The target is an archaeal proteasome assembly chaperone family protein, with this sequence: MLEASIERGDVRHKASMLLMDNAVLVLFYEEPMRIGTLAFSTPGLRGGATTSSVLLGGKYLIAARALAERAAALFNRMSLVSLNTRLSEGEALRLYSQLLDKVRGEGKSVDLSREKLEVKDESGHDGQDRGRQG

The starting binder is a nanobody, numbered sequentially along its chain: QVQLQESGGGLVQPGGSLRLSCAASGSISRIDRMGWYRQAPGKQREQVATIINGDITYYADSVKGRFTISRDNAKNTVYLQMNSLKPEDTAVYYCNALRYISVYGSYDSWGQGTQVTVSS

Here is the predicted structure of the unmutated complex.
């Protein structure tokens, strides 16, 4: 499982990611790891129609769906995203979009090398976006 | 009931620039996500650039560093500044606007598309 973190204030925000052949799971949390609002998405936004839904939880509907859609697009896989945070929805979407890019950068590194078993949090990661390819 | 009007497409030489605009009008008072997609002949439509919640942007790897999405919320208009254009950027570019309904479902609208052709 790949991990990344961002410090904001006195809180460490974490993403833990499991990349499977046909899916990606991303857990967003403030320590300790907990399941929050759970959203699902499929890849391939053909015609732009959304393919996401919230499976569990009643808060963070926009943030969880948007993060799931982004994860599905970035990894070209079905995605499952858990969002557990005390941030406002707008702050969560902003910060966890950056955190998703960060943990994806670690996944690309492992995928290329196949030598790295654990990824440490590192300073200097940017919030670089990546769209899906058709 | 949201209507999207794209403009700014055209023919340009490699290395050139274009600025696409997409104005939203109609009865939808909130739009959660706007973005640009493109479709080249024989290829699937792909995401190019997206702006969510008015300020969170992301880009396809193939355009990062060259394209910039921005939004004027007062006018409900999104822009795509396209610099350092390459022949592989040739496509019909579509504007999309989306509002999430609830736990499931969305309202989304598409423009008719504007042609961008990059050739010498």

Every structure and every change in binding described here is a computer prediction, and none has been measured.

We begin in the binder's CDR3 with D108F. The aspartate only grazes A49 and T50, in a loop of the target. By the model, this variant is more likely to bind, and it becomes the current lead. The binder shifts its pose, yet the phenylalanine makes no lasting contact. Removing a charge beside an uncharged loop may help, but the contacts do not explain the gain.

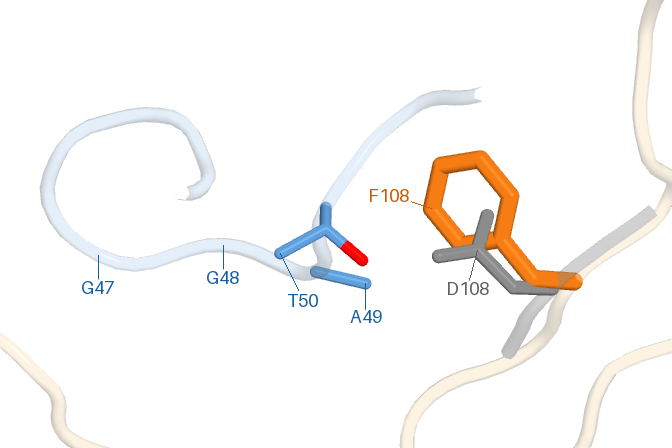
D108F near the target's G47, G48, A49 and T50, with the old side chain in gray, the new one in orange and target residues in blue. Only one of the repeated predictions is pictured each time, with dashes for its possible hydrogen bonds; the discussion ignores those that don't recur across predictions.

Now take I52F in CDR2, with Y104K and S106A in CDR3. The binder's I52 rests against the target's L93, Y104 lies against its S53, and S106 hydrogen-bonds to its R65. The model finds this variant more likely to bind than the current lead, so all three mutations are carried forward. F52 reaches both A66 and L93, K104 keeps the contact with S53, and A106 gives up the hydrogen bond and just brushes T50. Elsewhere, the binder's Y37 and W110 settle against the target's L45, and F108 against G48. Broader nonpolar packing is a plausible reason, though no single mutation can take the credit.

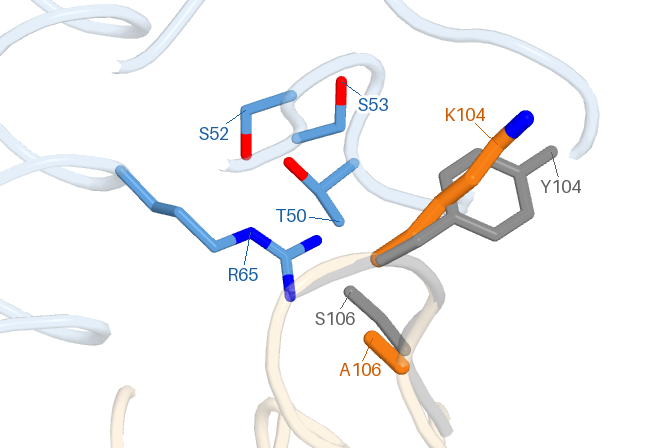
Y104K and S106A with the target's T50, S52, S53 and R65.

Next is V103D, in CDR3. This valine pairs backbone to backbone with V54, on a strand of the target, and nestles against V54 and L61. The variant is far less likely to bind, by the model, which cannot place it with confidence. Aspartate probably pays heavily to shed its water among these hydrophobic residues, and it is also poorly suited to strand pairing.

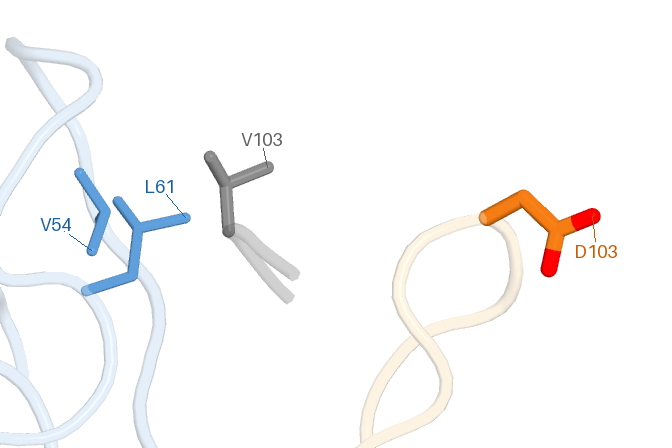
V103D, overlaid on the earlier pose, with the target's V54 and L61.

We return to the current lead for I56E, Y100I and G105P. In CDR2, I56 leans on the target's L93 and R94. In CDR3, Y100 lies across I62, R65 and E69 of a target helix and hydrogen-bonds to E69, while the backbone of G105 bonds to R65. Binding becomes much less likely in the model, and no reliable pose emerges. Any of the three could be responsible: glutamate brings charge to a nonpolar contact, isoleucine lacks the ring and hydroxyl, and proline constrains the backbone.

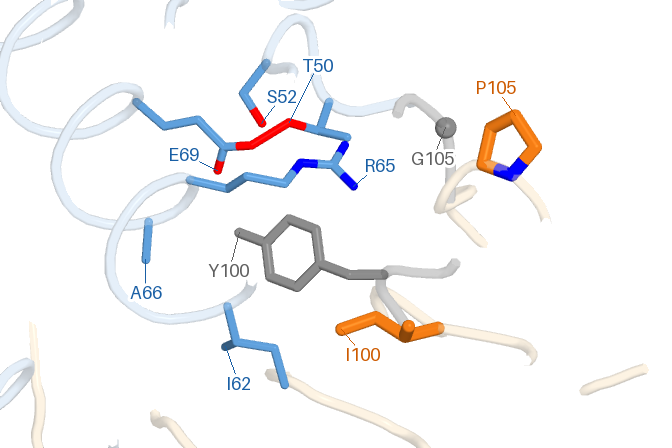
Y100I and G105P, overlaid on the earlier pose, with the target's T50, S52, I62, R65, A66 and E69.

G105Q changes only that glycine, whose backbone bonds to the target's R65. The model rates this variant far less likely to bind. The hydrogen bond survives, but the pose moves. The binder's Y58 loses its hold on the target's S97, and Y37 trades L45 for A49, while framework residues Q44 and R45 pick up the target's R46 and G47. A long side chain may be hard to fit here without displacing the binder.

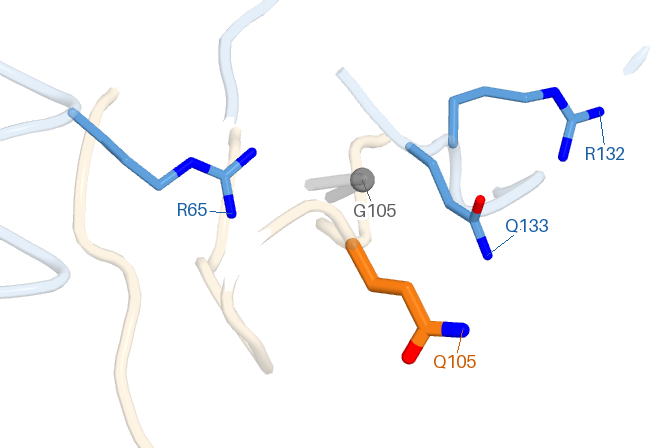
G105Q, with the old binder overlaid on the new pose, beside the target's R65, R132 and Q133.

Consider Y100F, S102N and G105F together, all in CDR3. Y100 packs along the target helix and bonds to E69, and both S102 and G105 make backbone hydrogen bonds to R65. This combination is much less likely to bind, by the model. With no trustworthy pose, we can only suspect the missing tyrosine hydroxyl, the extra bulk around R65, or both.

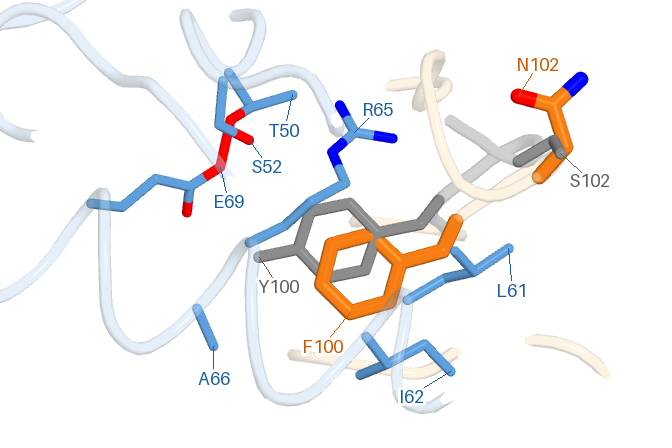
Y100F and S102N, overlaid on the earlier pose, with the target's T50, S52, L61, I62, R65, A66 and E69.

The next variant spans all three CDRs with D32A, F52Y and Y100R. D32 skims the target's I62, F52 sits against A66 and L93, and Y100 covers I62, R65 and E69. The modelled likelihood of binding falls steeply, and the complex is left uncertain. Arginine might pair with E69, but it would also approach the positive R65, and Y52 adds a hydroxyl at a nonpolar patch. We cannot separate these effects from the loss of D32.

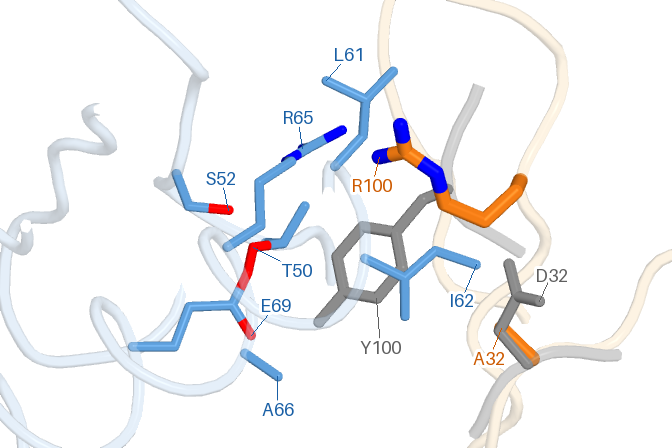
Y100R and D32A, overlaid on the earlier pose, with the target's T50, S52, L61, I62, R65, A66 and E69.

Y100L tests the tyrosine alone, with its packing on the target's I62, R65 and E69 and its hydrogen bond to E69. By the model, the leucine variant is far less likely to bind, and it has no dependable pose. Hydrophobic character alone seems insufficient. Leucine offers neither a flat ring to lay against the arginine nor a hydrogen-bond donor for the glutamate.

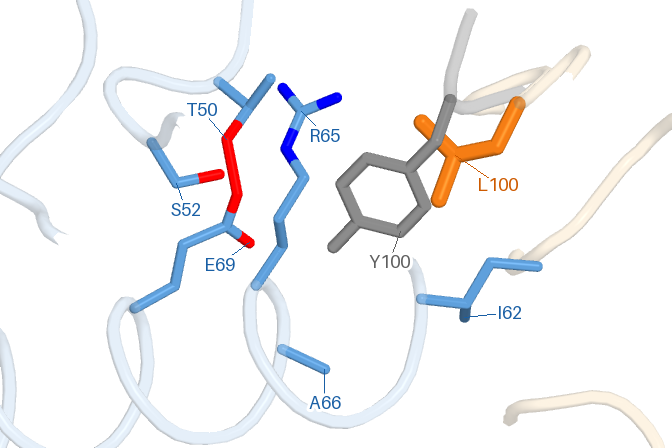
Y100L, overlaid on the earlier pose, with the target's T50, S52, I62, R65, A66 and E69.

Y100D puts a negative charge in place of the same ring, which touches both R65 and E69 on the target. The model judges binding much less likely and settles on no clear arrangement. Whatever attraction aspartate has for R65, it is probably too short to replace the packing, and it could repel E69.

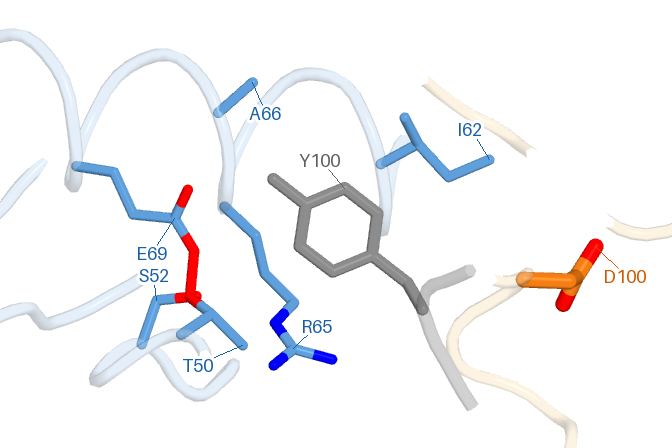
Y100D, overlaid on the earlier pose, with the target's T50, S52, I62, R65, A66 and E69.

Now we combine D55I and Y58R in CDR2 with K104S in CDR3. D55 formed a salt bridge with the target's R94 at the start but has no stable partner in the current lead. Y58 packs against R70 and S97 and hydrogen-bonds to S97, and K104 touches S53. The result is far less likely to bind, by the model, and cannot be positioned reliably. An arginine facing the target's R70 is a natural suspect, although the other mutations may contribute.

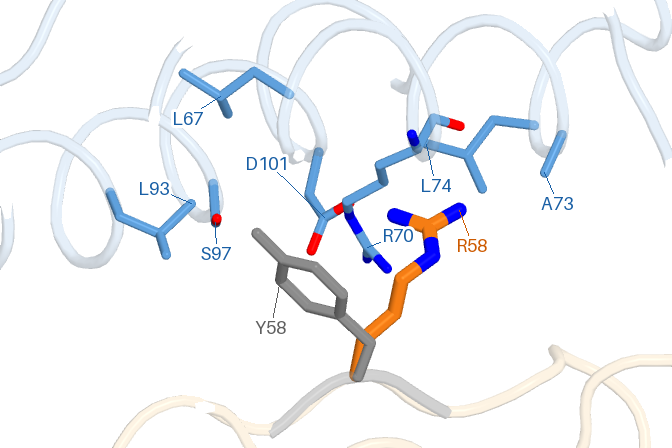
Y58R, overlaid on the earlier pose, with the target's L67, R70, A73, L74, L93, S97 and D101.

Back in CDR3, we have Y100A, S102T and K104Y. The old residues supply the ring on the target helix, a backbone bond to R65 and the contact with S53, respectively. The model makes this variant much less likely to bind and offers no convincing pose. Tyrosine at 104 was accommodated in the starting design, so suspicion falls more on stripping away the Y100 ring, or perhaps on the branched threonine.

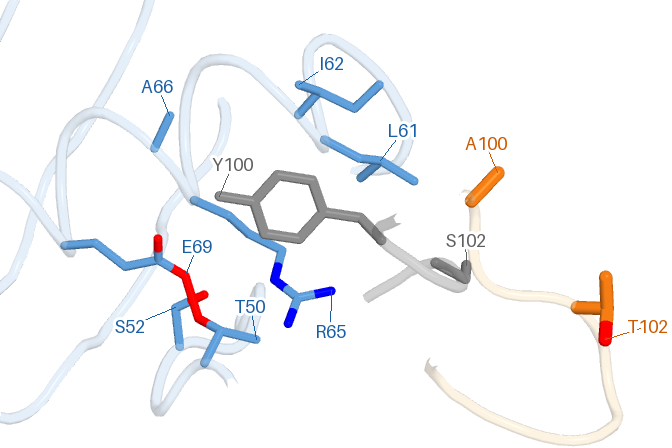
Y100A and S102T, overlaid on the earlier pose, with the target's T50, S52, L61, I62, R65, A66 and E69.

I31F takes us to CDR1, where the isoleucine has no persistent contact with the target. This variant is far more likely to bind, by the model, and it takes over as the current lead. The phenylalanine makes no lasting contact either. In CDR3, however, K104 gains a backbone hydrogen bond to the target's R65, while V103 loses touch with L61. The ring may influence how the binder's loops sit, but these small changes do not account for so large a gain.

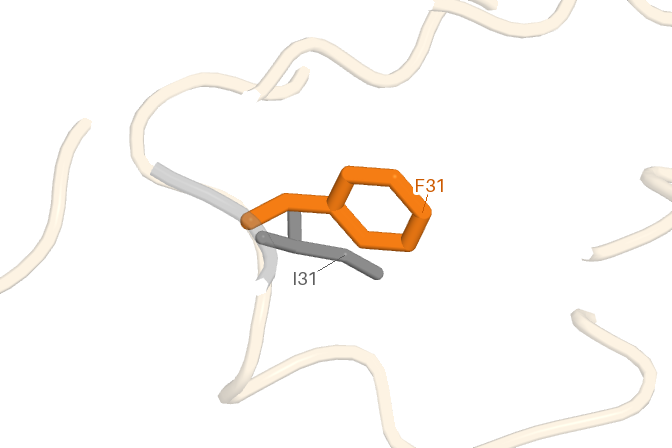
I31F, with no target residue close enough to be drawn.

On this background come Y58R, Y100F and S102Y. The binder's Y58 holds the target's R70 and S97, Y100 packs on the helix and bonds to E69, and the S102 backbone bonds to R65. In the model, binding is far less likely than for the current lead, and the pose is unresolved. The variant removes the hydroxyls that can bond to S97 and E69 and adds bulk near R65, and any of these might matter.

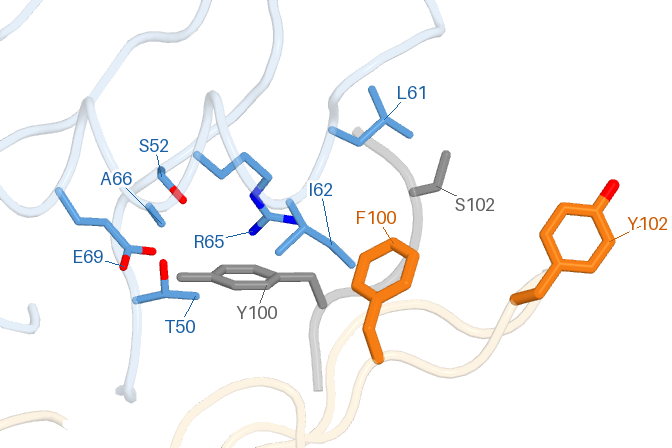
Y100F and S102Y, overlaid on the earlier pose, with the target's T50, S52, L61, I62, R65, A66 and E69.

Next, G54S and Y59L in CDR2 accompany Y100D. The binder's G54 and Y59 make backbone hydrogen bonds to the target's R94 and R70, respectively, and Y100 still spans I62, R65 and E69. This variant is much less likely to bind, by the model, with no credible pose. Y100D had that effect alone on the previous lead, so we learn little about the CDR2 mutations.

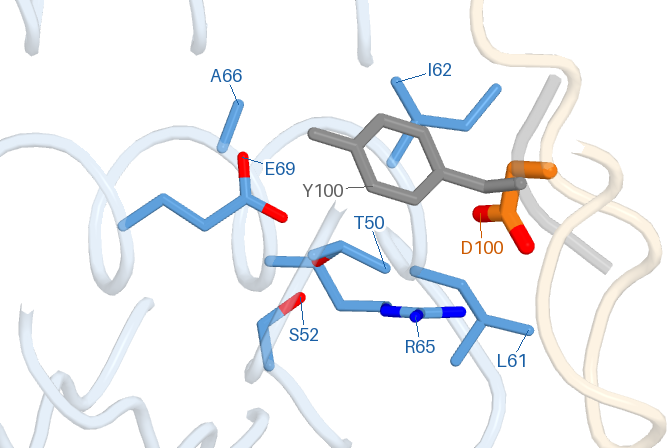
Y100D, overlaid on the earlier pose, with the target's T50, S52, L61, I62, R65, A66 and E69.

D32K reverses a charge in CDR1, where the aspartate now packs against the target's I62. The model sees a far lower likelihood of binding and cannot fix the binder's position. The one contact does not explain this. A longer, positive side chain might crowd I62, or disturb the binder's neighbouring R33, which pairs with the target's E69.

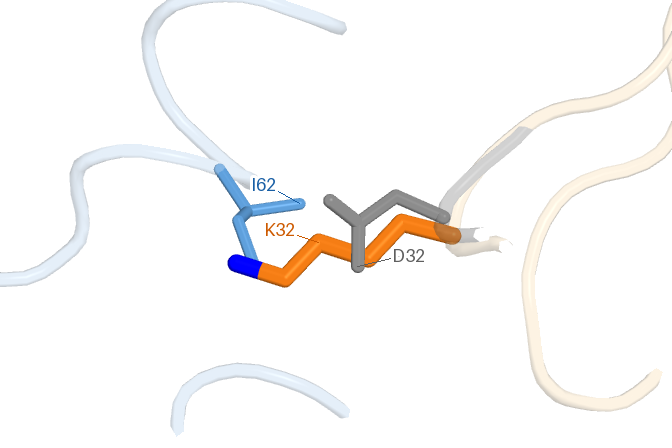
D32K, overlaid on the earlier pose, with the target's I62.

With G105S we revisit the CDR3 glycine and its backbone bond to the target's R65. By the model, the variant is about as likely to bind as the current lead, which stays in place. Serine preserves the bond, and the binder's Y100 adds a contact with the target's L61. Set beside the glutamine result, this suggests there is room for a small side chain, though no advantage in having one.

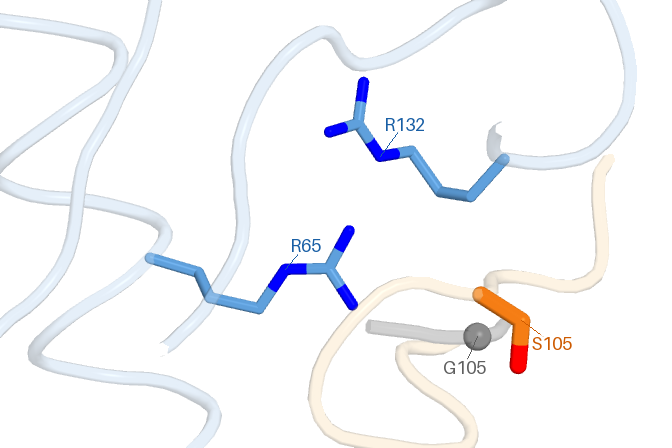
G105S with the target's R65 and R132.

F52P replaces the CDR2 ring that bridges the target's A66 and L93. This variant comes out far less likely to bind in the model, without a well-defined pose. Proline probably cannot span that patch, and it may also distort the backbone leading into the binder's G54 and I56.

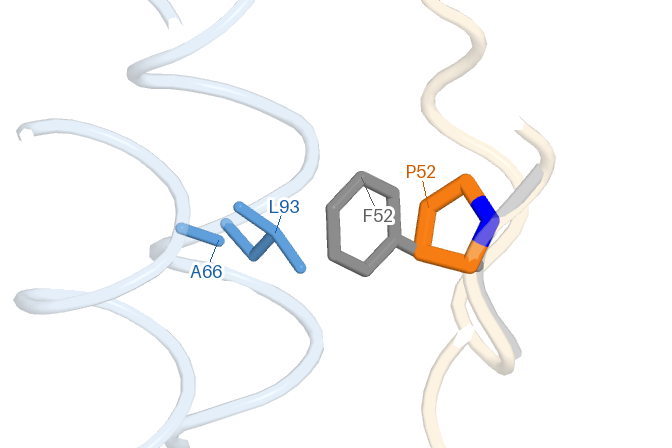
F52P, overlaid on the earlier pose, with the target's A66 and L93.

The best design overall is therefore the I31F variant, which also carries I52F, Y104K, S106A and D108F. The model places it confidently and finds it far more likely to bind than the starting nanobody.

Its sequence is: QVQLQESGGGLVQPGGSLRLSCAASGSISRFDRMGWYRQAPGKQREQVATIFNGDITYYADSVKGRFTISRDNAKNTVYLQMNSLKPEDTAVYYCNALRYISVKGAYFSWGQGTQVTVSS

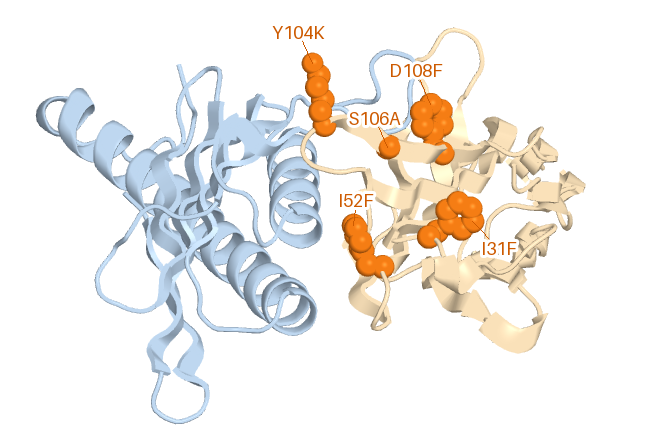
The final complex, with the target in pale blue, the binder in pale orange and the side chains that differ from the start as orange spheres.

So what does this target want from a binder? Along its helix bearing I62, R65 and E69, the predictions favor tyrosine at binder position 100, with R33 also pairing with E69. Every variant lacking that tyrosine fares badly in the model, although phenylalanine appears only alongside other mutations, so the hydroxyl's own value is unsettled. The target's R65 takes backbone hydrogen bonds from binder positions 102, 104 and 105, with glycine or serine preferred at 105. Its strand at V54 is matched by a hydrophobic valine at 103.

In CDR2, the predictions favor nonpolar side chains against the target's A66 and L93, supplied by F52 and I56, and retain Y58 against R70 and S97, though I56 and Y58 are never changed alone. The binder's Y37, L98, F108 and W110 cover the target's loop from L45 to T50. Phenylalanine is also favored at 31 and 108, for reasons the contacts leave unclear.

The clearest things to avoid, by the model, are aspartate at 103, leucine or aspartate at 100, glutamine at 105, lysine at 32 and proline at 52, each of which alone makes predicted binding far less likely.